An isoleucine sat on one of the target's loops, and in the starting design a binder helix leaned on it with aliphatic and aromatic side chains alike. Beside it lay a polar patch rich in histidine, and nearby ran loops of proline, serine and glycine. That surface belonged to a MIR domain-containing protein from Conidiobolus coronatus, and our binder was a helical miniprotein of 64 residues.

Here is the target sequence, which may be just one domain of the protein: MTWQVHPHVGDDHRVHIGSKICLKHLATGKHVRSSNASYPSGSGQQVIYAPANQPEHEDWWQVLGPEHQGNIGDVIRYGNEVRIHHMATSKWLHSHSIKSPSSGQNEVSAYGNEQQSDENDIWIVEKADGGSNNDEWNANDVFILKHKSTGAYLHSHNIQIDIGGLVGNEVTTFDGQREDENNQFGTRFG

And here is the starting binder: LPPLSEAALRRLSERQEAAQREAERQGGDGAIYAFLDSLSAHERQAVGQYRLRQMRRQQRRRQQ

Predicted complex (target, then binder):
């Protein structure tokens, strides 16, 4: 990994470019994880799933701007575009139009590397209550991640998947109602 | 339509793996989209189920 982690000290709860975060699915309490195993169907890309109520080593992500945009330490505002880098495997949180066989929703994967990122790695961070553009993204907020290319929302549900013995709730992007409770995430700093 | 043979499913799975490697070489999802679009809905479902079965077979062998 070539990016410095933005340190969080004191009572600064704002999410910055470079922040180390987890992605907690609020309705289930599970954290978005990636592990070094590949989907057998769909894209064949690295698996994303939500197995545990407590974050572990593979649950940490670094928030970055789109390629060549933003500086480490910049405060992120709602409506901004971000990429979400898996710290344990150096791949990007990624989605596309390929459907999961488990739910029929859009597959979410970890894909690429530090030098290889594409438009399907870009997410728009939104405040869950429909808040104002330009509000600062705070760790104590409920937020939504909208996939820029498809307009679908990062989502999880109580459909379990089992990929090579890795068991957890499925994580997808969902093109239904924005207000769906399964689109709502929280975070804390690592 | 009749079920695809195991040999045909193996060949589709090999083609999928080749498309995955090509997508990684080019970047993006283009080669995977192209591969999946070249299949009928029946073929897409069948190769997906075949690959899931092969993964489960491999898991069972490791447990022994």
């Amino acid at each position: 990994m070539t990016w410095q982690v933005h340190p969080h000290v004191g009572d600064d709860h704002r999410v910055h470019i470079g922040s180390k975060i987890c992605l907690k699915h609020l309705a289930t309490g599970k954290h978005v994880r990636s592990s070094n195993a590949s989907y057998p169907s769909g894209s064949g890309q690295q698996v994303i799933y939500a197995p545990a109520n407590q974050p572990e080593h593979e649950d940490w992500w670094q928030v970055l701007g789109p390629e060549h945009q933003g500086n480490i330490g910049d405060v992120i505002r709602y409506g901004n575009e971000v990429r979400i880098h898996h710290m344990a495997t150096s791949k990007w949180l990624h989605s596309h139009s390929i459907k999961s066989p488990s739910s029929g929703q859009n597959e979410v994967s970890a894909y690429g590397n530090e030098q290889q990122s594409d438009e399907n790695d870009i997410w728009i961070v939104e405040k869950a209550d429909g808040g104002s553009n330009n509000d600062e993204w705070n760790a104590n907020d409920v937020f939504i991640l909208k996939h820029k290319s498809t307009g679908a929302y990062l989502h999880s549900h109580n459909i379990q998947i089992d990929i090579g013995g890795l068991v957890g709730n499925e994580v997808t992007t969902f093109d239904g109602q924005r207000e769906d409770e399964n689109n709502q995430f929280g975070t804390r700093f690592g | 339509l009749p079920p695809l043979s195991e040999a045909a499913l193996r060949r589709l799975s090999e083609r999928q793996e080749a498309a995955q490697r090509e997508a990684e070489r080019q970047g993006g999802d283009g080669a995977i989209y192209a591969f999946l679009d070249s299949l009928s809905a029946h073929e897409r479902q069948a190769v997906g189920q075949y690959r899931l079965r092969q993964m489960r077979r491999q898991q069972r062998r490791r447990q022994q």

Every structure and outcome you will meet was computed, with binding judged from models of the complex rather than measured.

We began with D29N, in the binder's second helix. D29 hydrogen-bonded to the target's Q45, H94, H96 and N120 and rested against H96, although it also lay near the like charge of D118. Next to the running best, at this point the starting design, the variant was predicted to bind worse. The model could not place it with confidence. Asparagine keeps the shape but loses the charge and swaps an acceptor for a donor, so this patch probably wanted a carboxylate.

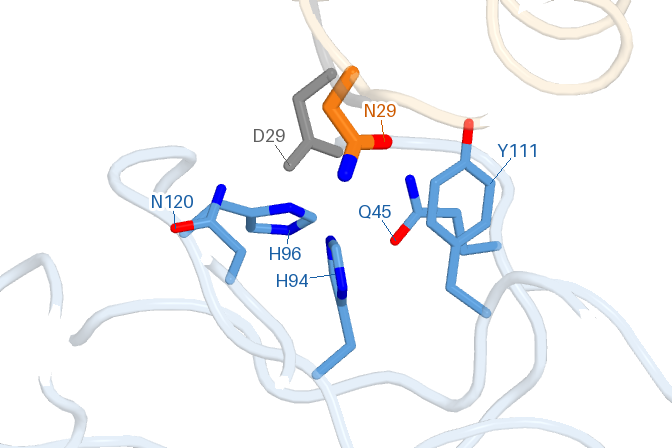
D29N laid onto the earlier pose near the target's Q45, H94, H96 and N120, with the old side chain gray, the new one orange and target residues blue. These views use one predicted model apiece and draw its polar contacts as dashes; the text follows the consensus of the predictions, so the two can differ.

Then came R51Q with L52F, in the third helix. Both original residues lay against the target's P40, and R51 also hydrogen-bonded to its backbone. Here was the call for the pair: predicted binding was down. No reliable pose emerged. Glutamine may have been too short, or phenylalanine too bulky, but we could not separate the two.

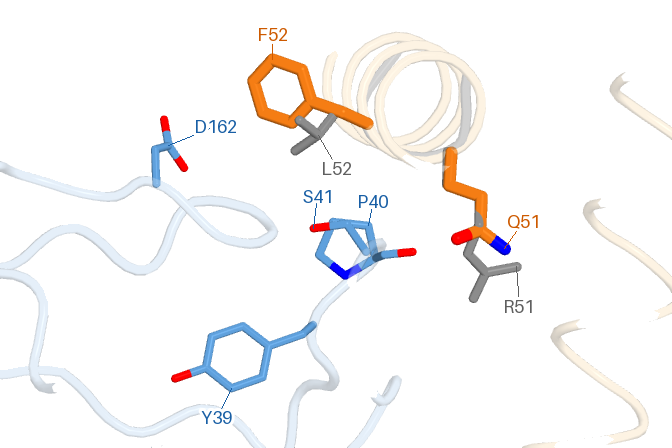
R51Q and L52F laid onto the earlier pose, beside the target's Y39, P40, S41 and D162.

I32L changed a second-helix residue that nestled against the target's I98. Relative to the running best, it made the modelled interaction weaker, and the binder's position became uncertain. Leucine is just as large and about as greasy, which suggests that isoleucine's particular branching mattered.

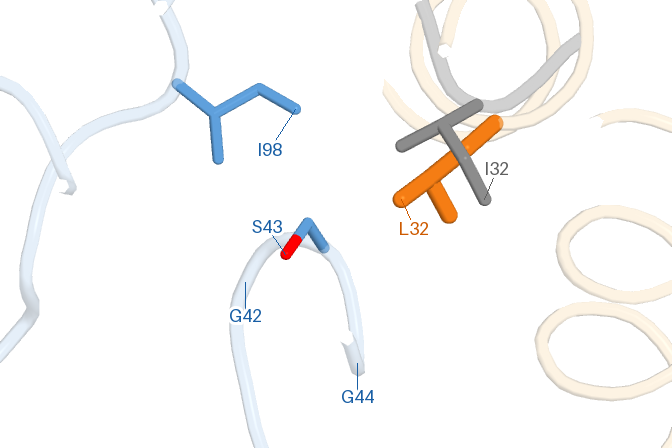
I32L laid onto the earlier pose, near the target's G42, S43, G44 and I98.

With D29I we returned to the aspartate bonded to the target's Q45, H94, H96 and N120. This form of the binder was expected to grip less tightly, and it had no trustworthy pose. An isoleucine side chain cannot hydrogen-bond, so this result, like the asparagine one, pointed to a need for the carboxylate.

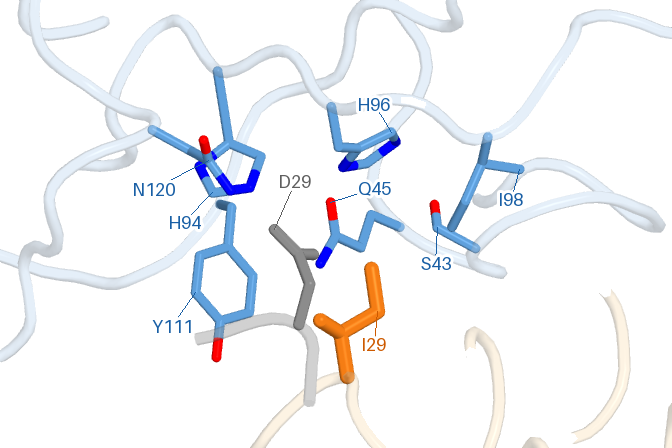
D29I among the target's Q45, H94, H96, Y111 and N120.

The next variant combined A23P and R51K. A23, in the first helix, hydrogen-bonded through its backbone to the target's Y111, while R51 held P40. The variant probably bound worse, going by the prediction, and its placement was unresolved. Proline can disrupt a helix, and lysine lacks arginine's broad hydrogen-bonding tip; either could have been responsible.

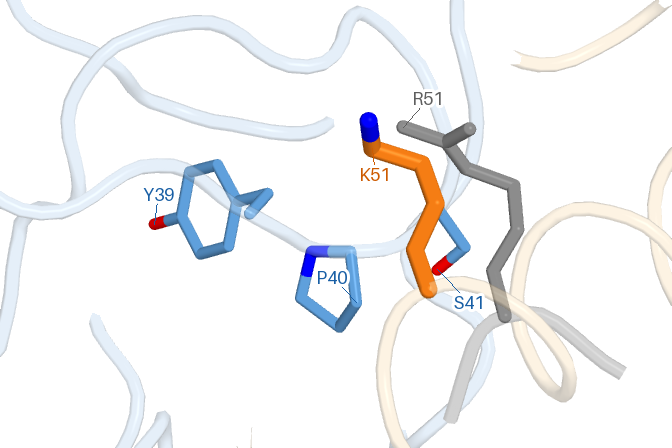
R51K beside the target's Y39, P40 and S41.

A23W changed that alanine alone, at its backbone contact with the target's Y111. Compared with the running best, the variant was computed to bind worse. Again we had no dependable pose to inspect. Perhaps the large indole ring found no room where the helix approached the target.

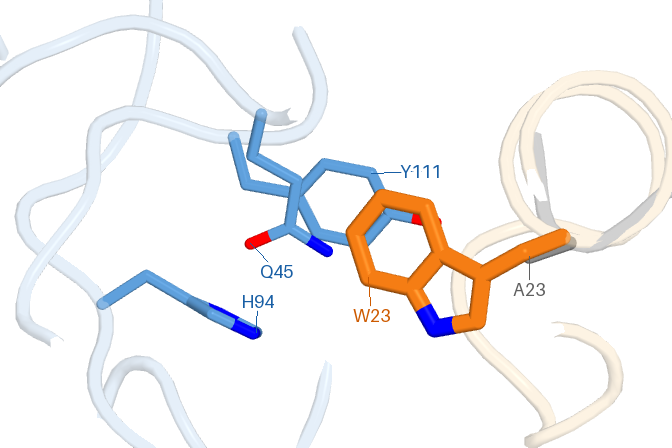
A23W laid onto the earlier pose, near the target's Q45, H94 and Y111.

Q20S shortened a first-helix residue that lay across the target's S43 and G44. The call was that predicted binding went down. The model settled on no clear arrangement, and serine was plausibly too short to reach that loop.

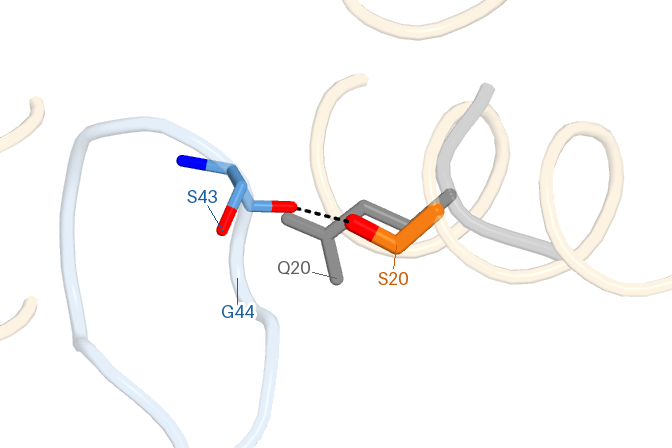
Q20S next to the target's S43 and G44.

L36F altered another second-helix residue touching the target's I98. Relative to the running best, it made the predicted interaction far stronger. F36 kept I98 and also reached G42. Elsewhere, the binder's Q20 gained a hydrogen bond to the backbone of G42, its Q49 gained one to the backbone of P101, and its L52 now met P101. The binder's G28 lost its bond to D118, and its M55 let go of G164. Glycine leaves the backbone exposed, so a flat ring likely fitted well there and helped the binder settle. This variant became the running best.

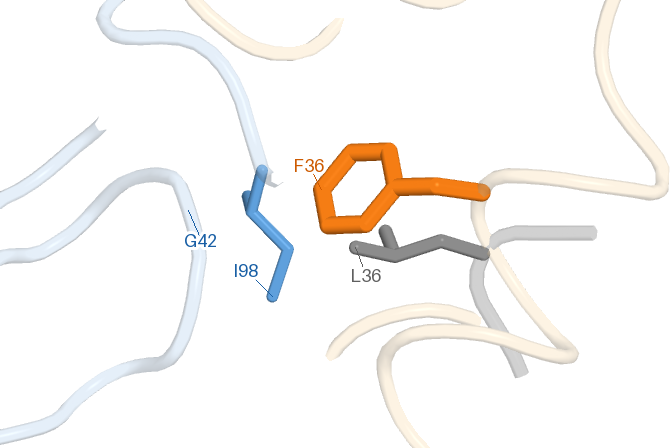
L36F with the target's G42 and I98.

On that background came L52M, at the third-helix leucine now resting on the target's P101. The L52M form was modelled as gripping more tightly. M52 traded P101 for P40, S41 and I163, presumably because its flexible, unbranched chain could lie between those loops. We carried it forward.

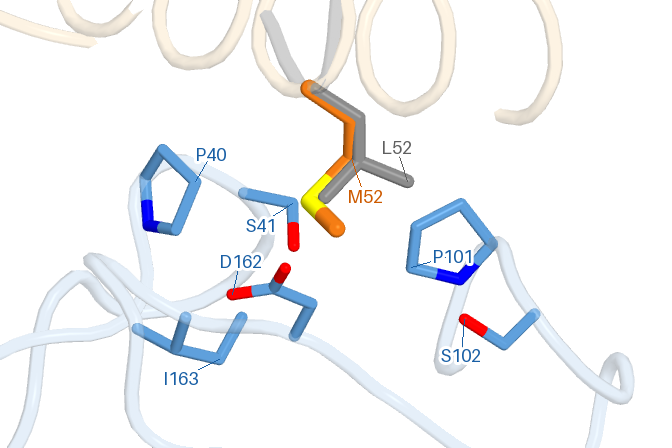
L52M amid the target's P40, S41, P101 and I163.

Q20M and Y33E arrived together. Q20 touched the target's S43 and hydrogen-bonded to the backbone of G42. Y33, in the second helix, covered H96, S97 and I98 and bonded to the backbone of S97. By the prediction, this variant bound better. M20 kept only S43, and E33 only I98. Those losses did not explain the gain, and neither mutation could take the credit alone. Both joined the running best.

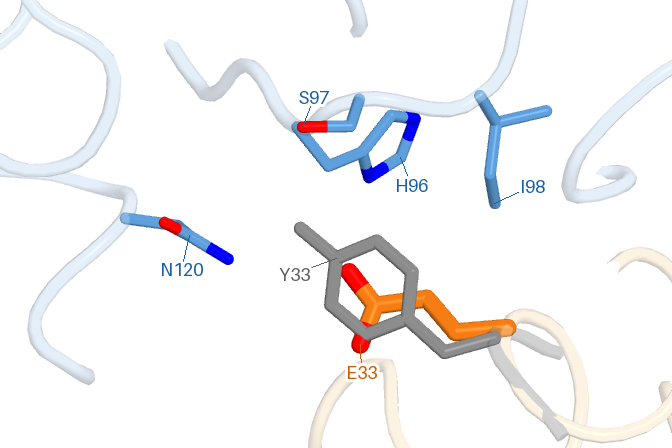
Y33E near the target's H96, S97, I98 and N120.

M20R then replaced the methionine lying on the target's S43. Next to the running best, the variant was predicted to bind about equally well. R20 only grazed S43 and G44. With serine in mind, I would infer that length mattered more than chemistry here. Methionine stayed.

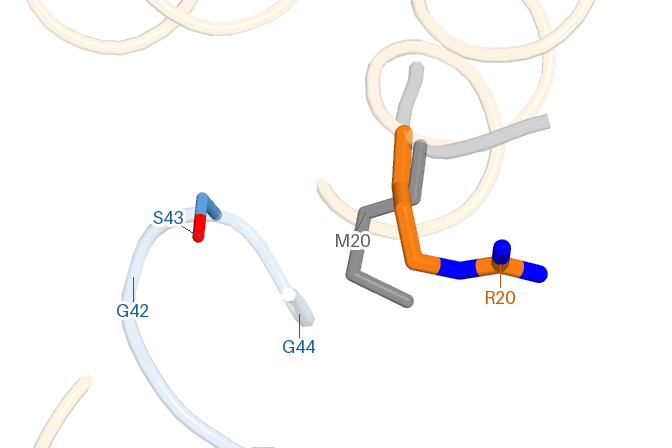
M20R beside the target's G42, S43 and G44.

G27F fell in the loop between the binder's first two helices, where glycine just brushed the target's Y111 and Q116. The computed call was that binding dropped steeply, and no credible pose was found. The turn may have needed glycine's backbone freedom, or lacked space for a ring.

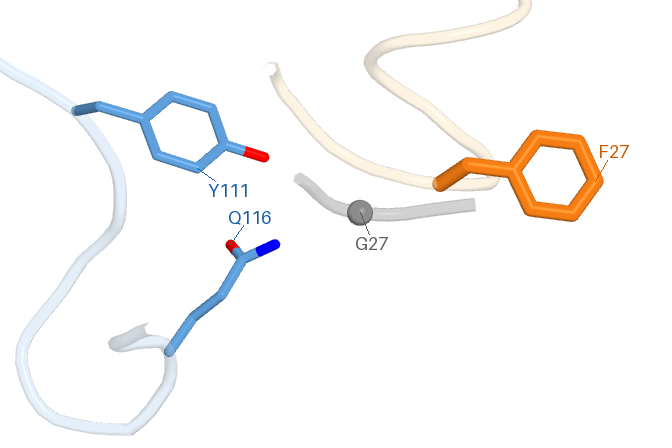
G27F laid onto the earlier pose, near the target's Y111 and Q116.

R53Q changed a third-helix residue with no consistent target contact. It made the modelled interaction neither stronger nor weaker than in the running best. Q53 likewise stayed clear of the target, which probably explained the indifference, and we kept arginine.

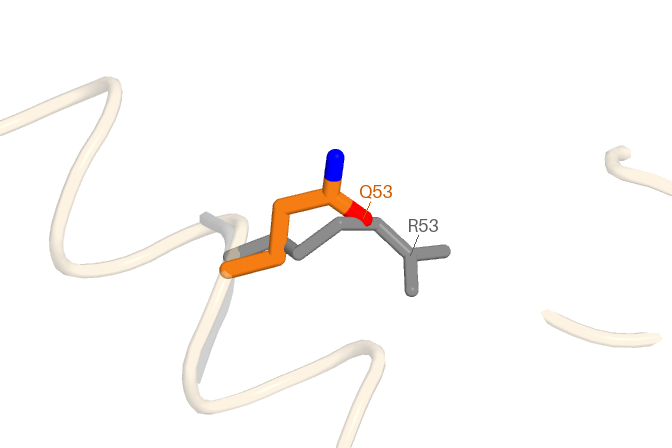
R53Q, with no target residue close enough to be drawn.

E33L replaced the glutamate resting on the target's I98. This form was expected to grip far less tightly. L33 still touched I98, but the binder shifted its pose. That shared contact could not explain the drop. Tyrosine and glutamate both have polar tips, so perhaps this position, beside the target's H96 and S97, needed one.

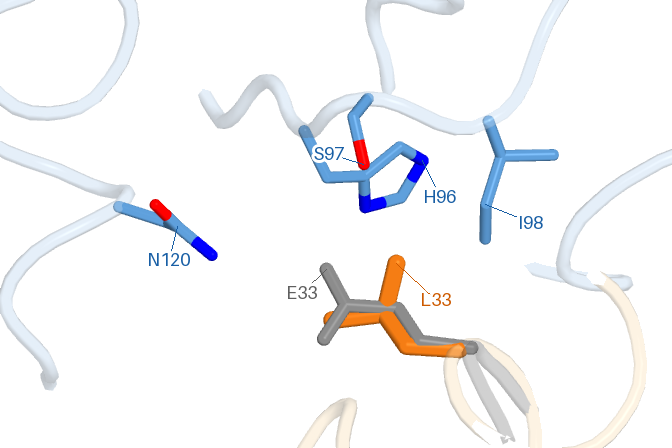
E33L with the target's H96, S97, I98 and N120.

I32H revisited the binder isoleucine lying against the target's I98. The prediction was that this variant bound far worse, with no well-defined pose. A polar ring seemed a poor partner for I98 and, like leucine, it lacked isoleucine's branching near the backbone.

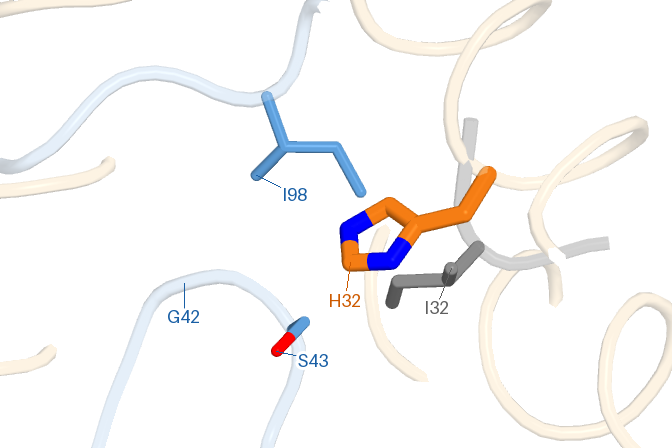
I32H near the target's G42, S43 and I98.

Q59E added a charge late in the third helix, where glutamine touched the target's G164. Beside the running best, the variant was predicted to bind about as well. E59 still lay on G164 and gained hydrogen bonds to the backbones of G164 and G165, but it sat near the target's acidic D162. The bonds and the repulsion may have cancelled, and glutamine remained.

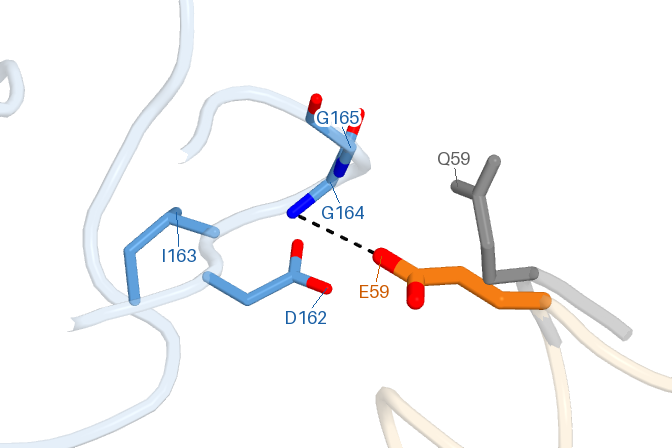
Q59E beside the target's D162, I163, G164 and G165.

The best design overall carried Q20M, Y33E, L36F and L52M. It had a confidently modelled interface and was predicted to bind far better than the start.

Here is its sequence: LPPLSEAALRRLSERQEAAMREAERQGGDGAIEAFFDSLSAHERQAVGQYRMRQMRRQQRRRQQ

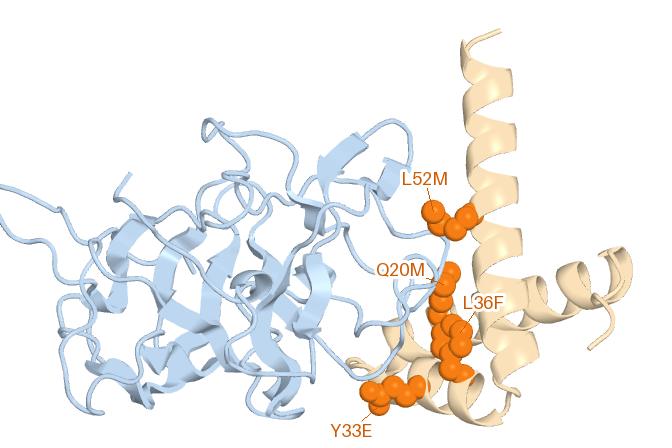
The whole final complex, with the target pale blue, the binder pale orange and the side chains that differ from the start as orange spheres.

So what did this target want? The predictions favored an aspartate at binder position 29, bonded to the target's Q45, H94, H96 and N120. Around the target's I98, they favored isoleucine at 32, a polar-tipped residue such as glutamate at 33 and, most strikingly, phenylalanine at 36, reaching to G42. They preferred a flexible methionine at 52, between the target's P40 and I163, and a long side chain at 20, near S43. The binder's R51 held P40 in the best design, though it was never changed alone.

The predictions argued against bulk at binder positions 23 and 27, serine at 20, asparagine or isoleucine at 29, leucine or histidine at 32, and leucine at 33. Positions 53 and 59 each tolerated the mutation tried, and extra hydrogen bonds next to a like charge brought no predicted gain.